User: How does this nanobody sit on its target, a salivary C-type lectin from the Culex pipiens complex?

Target: MFSKTVIGLVSFAVLCSLSGVQSDRPRYILQNTKVTYFEALRNCNDLGLQLASVNNAQDNTLLKAAIGTQTGPWWSAGTDLGDEMKWMWITSKNPFGYTNWAPGQPENADTNENCLIVGFPVGQGETRWKDEPCGTKYKYICEPKSEQRPNRAG

Starting nanobody: QVQLQESGGGLVQPGGSLRLSCAASGFIDRINTMGWFRQAPGKEREFVAASSLKSGSTNYADSVKGRFTISTDNAKNTVYLQMNSLNSGDTAVYYCAANVGGDVDDTSPSYYVYWGQGTQVTVSS

Model: It has no reliably predicted position on the lectin. All structures and binding effects here are computed rather than measured. Residues are numbered sequentially along each chain, not by an antibody scheme. Each variant is compared with the parent sequence, the best design so far.

User: After the nanobody mutation Y111→F, does predicted binding go down?

Model: No, it goes up, and this becomes the parent sequence. A defined pose appears, with F111 in CDR3 resting against target L30 and Q70. Losing the hydroxyl may suit the ring to the nonpolar leucine.

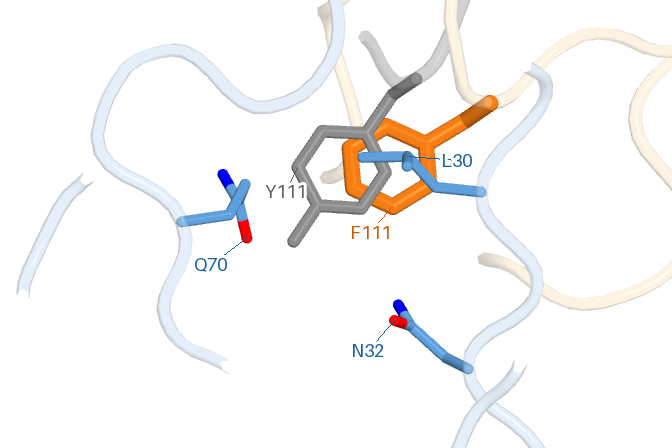
Y111→F beside target L30, N32 and Q70, with the old side chain gray, the new one orange and target residues blue. Only one of the repeated predictions is pictured each time, with dashes for its possible hydrogen bonds; the discussion ignores those that don't recur across predictions.

User: Is binding expected to be better with I28→T/V113→A?

Model: Yes, better, and both are kept. The pose shifts, and CDR3 position 113 trades target L47 for I29, while position 28 in CDR1 has no stable contact either way. Alanine may fit more easily, but neither mutation is tested alone.

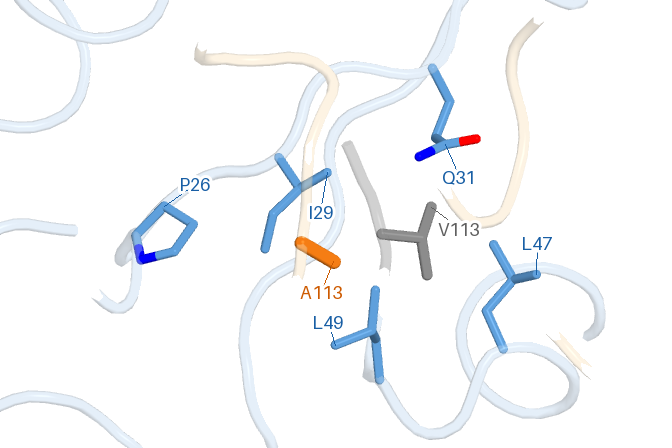
V113→A among target P26, I29, Q31, L47 and L49.

User: Would modelled binding be better or worse after D106→Y/S108→G/S110→G?

Model: Far worse, with no dependable pose. In the parent sequence, D106 hydrogen-bonds to target N32, S108 grazes target Q70, and S110 contacts target L30 and A66. Two glycines might loosen this stretch of CDR3.

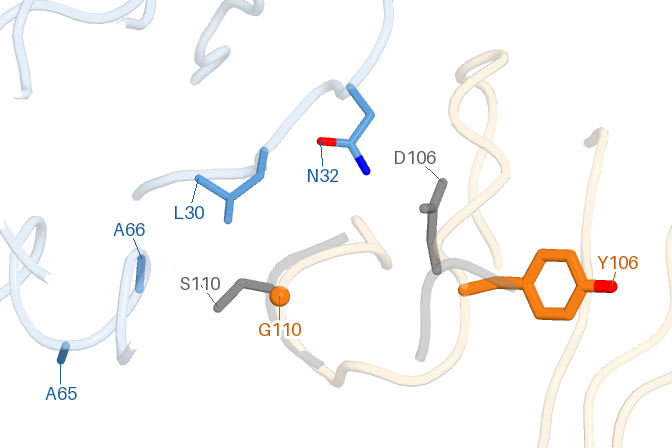
S110→G and D106→Y overlaid on the parent pose, with target L30, N32, A65 and A66.

User: Would S110→G alone make predicted binding worse or better?

Model: Neither, so the parent sequence stays. Glycine gives up the packing on target L30 and A66 and the hydrogen bond to A66, but keeps the backbone-to-backbone bond with L30. The serine side chain seems dispensable.

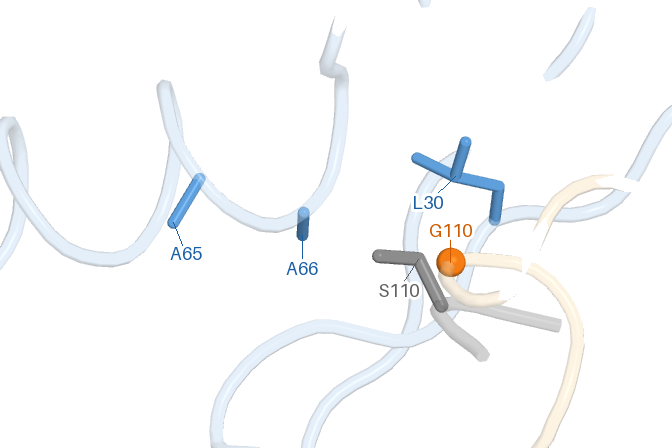
S110→G beside target L30, A65 and A66.

User: After P109→R/S110→G, does computed binding drop?

Model: Yes, sharply, and the pose becomes uncertain. Binder P109 has no stable target contact, but S110→G alone is neutral, so proline's rigidity may support the loop in this sequence.

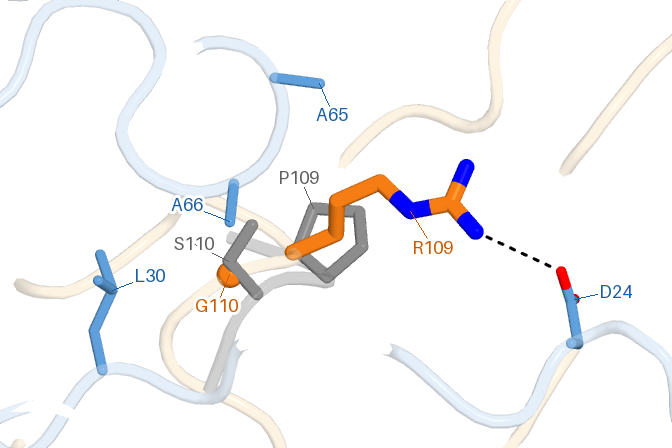
S110→G and P109→R with target D24, L30, A65 and A66.

User: Is the nanobody predicted to bind better with T33→S/D106→Y/S110→G?

Model: No, about the same, so none is kept. Position 106 loses its hydrogen bond to target N32, while the pose shifts and binder D105 gains one to target Q70, perhaps compensating. G110 retains its backbone bond, and position 33 in CDR1 has no lasting contact.

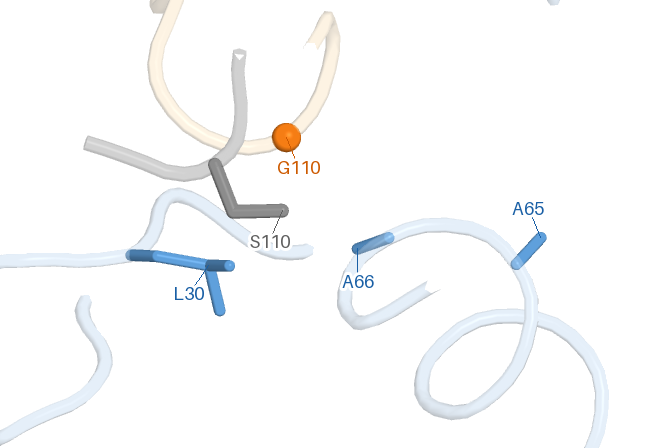
S110→G near target L30, A65 and A66.

User: Should we expect better or worse binding after D29→F/T33→S/S110→G?

Model: Better, and all three enter the parent sequence. The pose shifts, with G110 keeping only the backbone bond to target L30. Neither CDR1 position, 29 or 33, steadily touches the target before or after, so the contacts leave the gain unexplained.

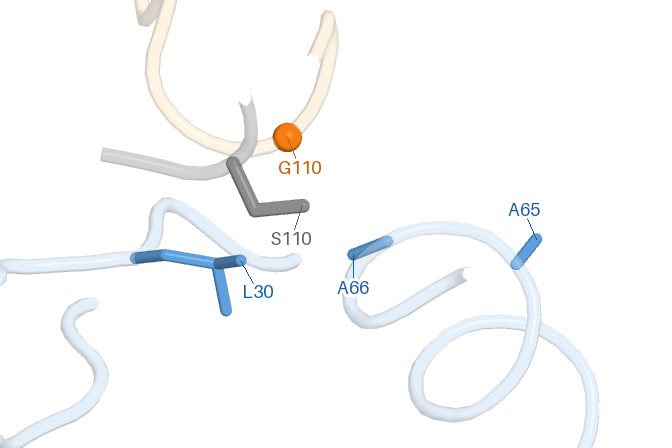
S110→G alongside target L30, A65 and A66.

User: Hypothetically, would L53→R/D106→Y/S108→G make binding worse or better?

Model: Much worse, by prediction, with no clear placement. L53 in CDR2 has no stable contact to lose, but D106 bonds to target N32 and S108 brushes target A66 and Q70. This variant cannot separate their effects.

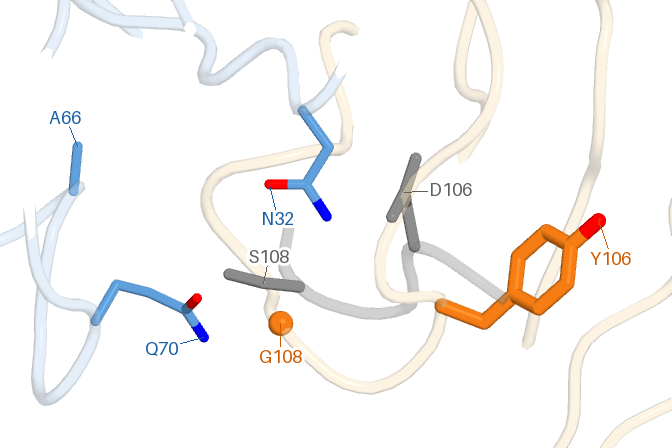
D106→Y and S108→G with target N32, A66 and Q70.

User: Does predicted binding fall after T107→P?

Model: Yes, steeply, and no reliable pose remains. Binder T107 makes no lasting target contact, but proline restricts the backbone and may misalign its CDR3 neighbors.

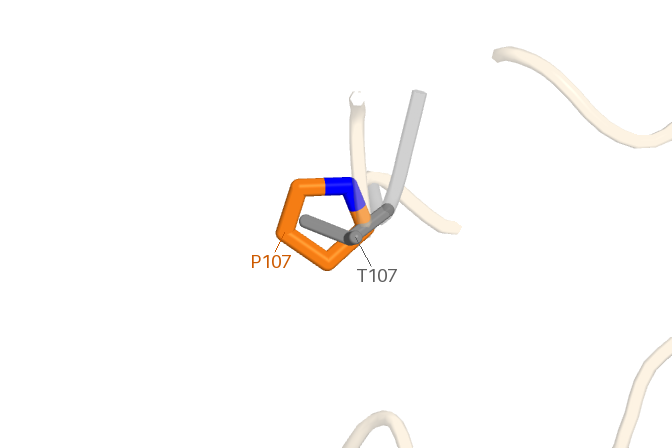
T107→P overlaid on the parent pose, with no target residue close enough to draw.

User: Does S55→D/T107→P/S108→G improve modelled binding?

Model: No, it is far worse, and the pose is unresolved. Neither S55 in CDR2 nor T107 holds the target, and S108 only skims it. The proline alone could account for the loss.

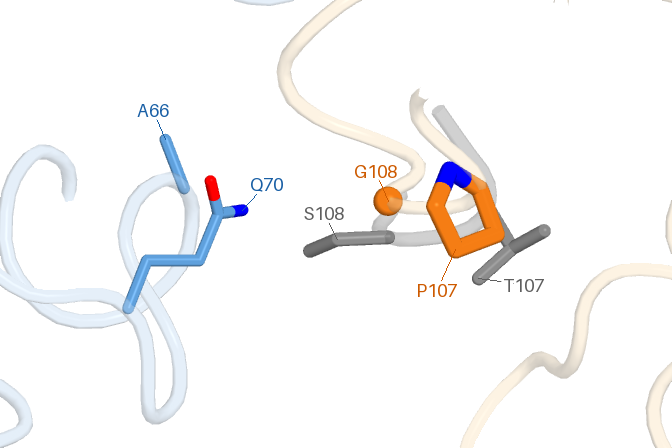
S108→G and T107→P near target A66 and Q70.

User: Would predicted binding be better or worse after L53→R alone?

Model: Far worse, apparently, with no settled pose. Binder L53 has no steady partner on the target, so direct contacts do not explain it.

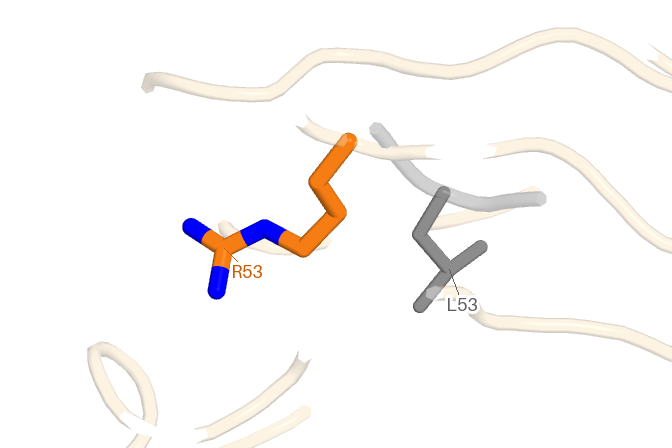
L53→R, with no target residue near enough to show.

User: Would L53→R/N99→T/P109→R make computed binding worse or better?

Model: Better, and all three join the parent sequence. The pose shifts, yet none of these positions has a stable target contact before or after. Both arginines appear in much poorer variants above, so context seems to matter. N99→T in CDR3 may contribute, but it is not isolated.

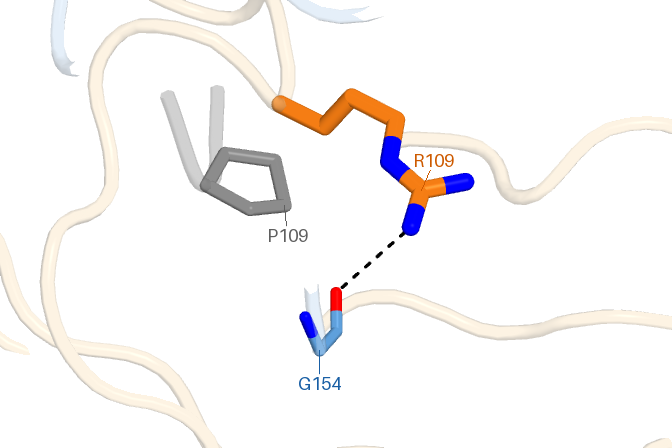
P109→R near target G154.

User: After S55→D/T107→P, is binding expected to go down?

Model: Yes, a long way, and the placement becomes unreliable. Neither original residue steadily contacts the target, so proline's constraint on the loop is again a plausible cause.

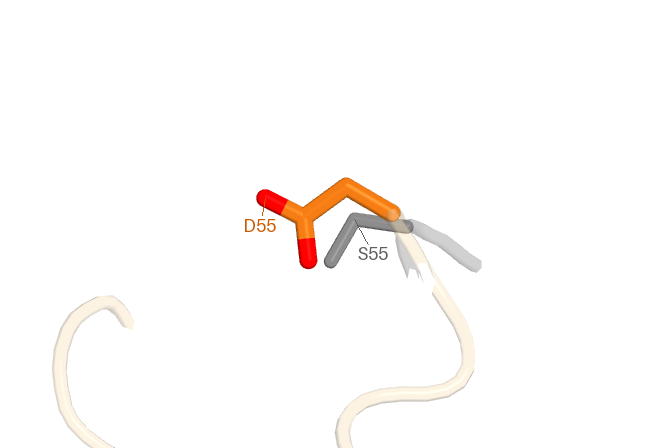
S55→D overlaid on the parent pose, with no target residue close enough to draw.

User: Is predicted binding better with S108→T/R109→Y?

Model: No, worse, so neither is kept. T108 still lies against target Q70 and adds a hydrogen bond to it. Y109 meets target P26, where arginine has no steady contact, and binder G110 gains a backbone bond to target A66. These added contacts do not explain the decline.

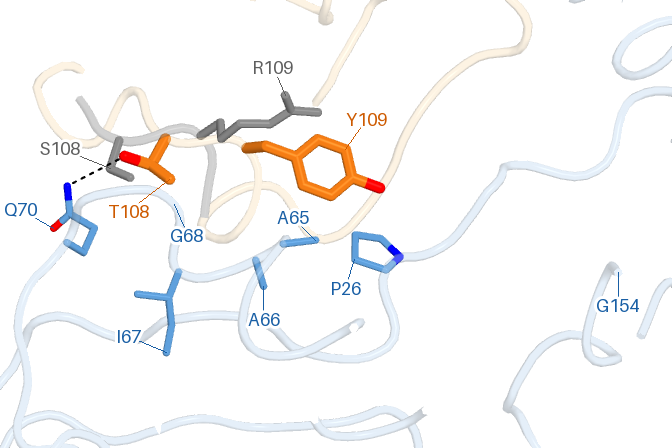
S108→T and R109→Y with target residues including P26, A66 and Q70.

User: Would modelled binding be better or worse after D106→Y/T107→P/S108→G?

Model: Much worse, without a trustworthy pose. This replaces the binder side chains meeting target N32 and Q70 and puts proline between them, probably disturbing the loop's shape.

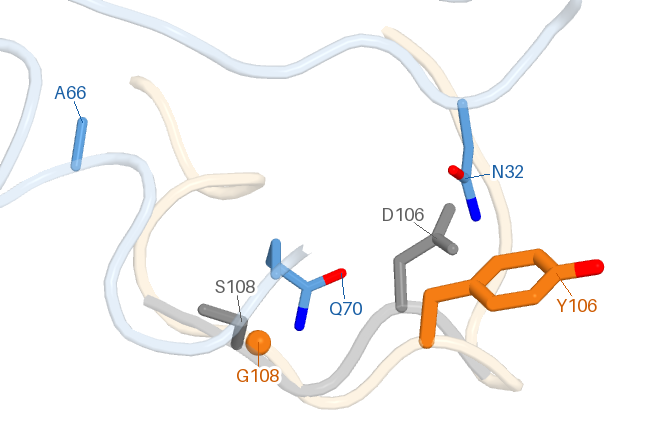
D106→Y and S108→G overlaid on the parent pose, with target N32, A66 and Q70.

User: Would S108→G by itself weaken or strengthen predicted binding?

Model: Weaken it greatly, leaving the pose undefined. Binder S108 rests against target Q70. Glycine removes that side chain and frees the backbone, and either could be responsible.

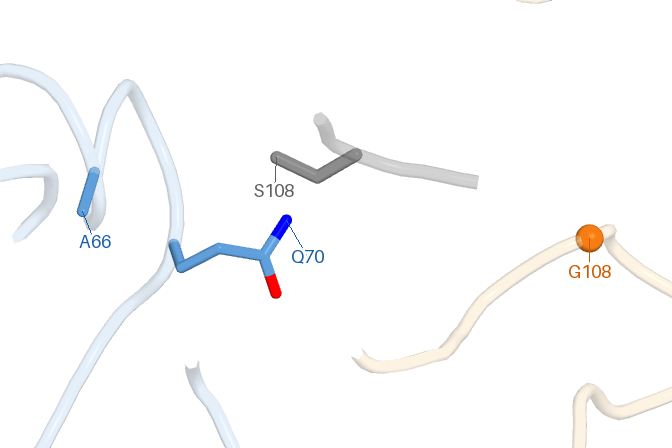
S108→G overlaid on the parent pose, beside target A66 and Q70.

User: On this parent sequence, does S55→D/T107→P/S108→G lower computed binding?

Model: Yes, severely, again with no convincing pose. It removes the serine touching target Q70, and both T107→P and S108→G are damaging when tried singly.

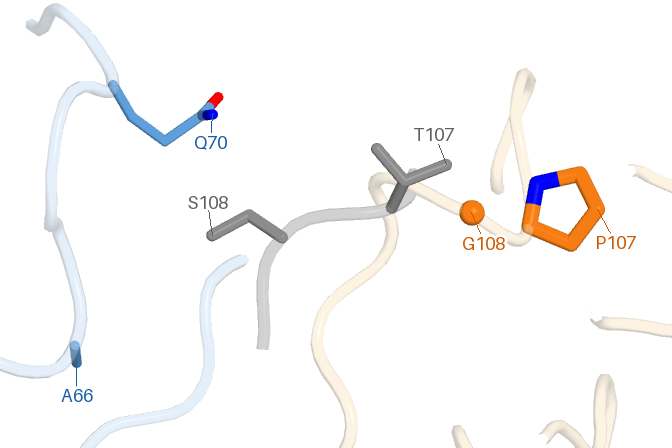
S108→G and T107→P overlaid on the parent pose, near target A66 and Q70.

User: Which design is best overall, and what does this target want from a binder?

Model: The best carries I28→T/D29→F/T33→S/L53→R/N99→T/P109→R/S110→G/Y111→F/V113→A. It is predicted to bind far better than the start, with a confidently modelled interface.

Final nanobody: QVQLQESGGGLVQPGGSLRLSCAASGFTFRINSMGWFRQAPGKEREFVAASSRKSGSTNYADSVKGRFTISTDNAKNTVYLQMNSLNSGDTAVYYCAATVGGDVDDTSRGFYAYWGQGTQVTVSS

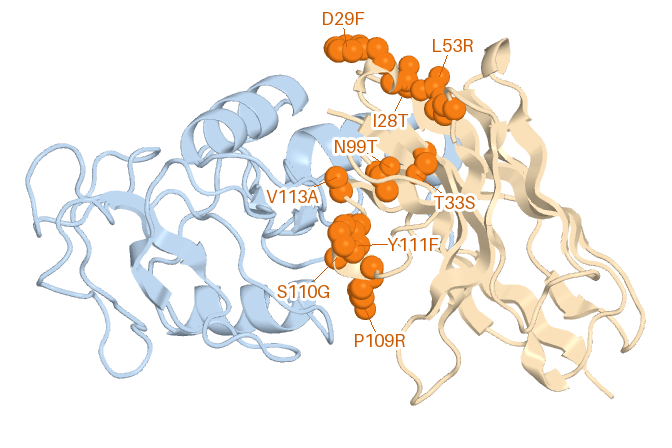
The final complex, with the target pale blue, the binder pale orange and side chains that differ from the start as orange spheres.

The predictions favor an interface carried mainly by CDR3. Its nonpolar side chains supply much of the packing: F111 against target L30, N32 and Q70, the small A113 against target I29, and V100 against target L47. Framework W115 adds a ring against target P26.

Polar contacts complete the fit. Binder D106 hydrogen-bonds to target N32, although one variant tolerates tyrosine there, and binder Y114 both bonds to and leans on target R25. Serine is favored at binder position 108, beside target Q70. Position 110 bonds to target L30 through its backbone, so serine or glycine serves.

The predictions argue against proline at binder position 107 and glycine at 108, since every variant with either fares far worse. They favor the arginines at 53 and 109 only as tried together with T99, and they do not reward extra contacts for their own sake.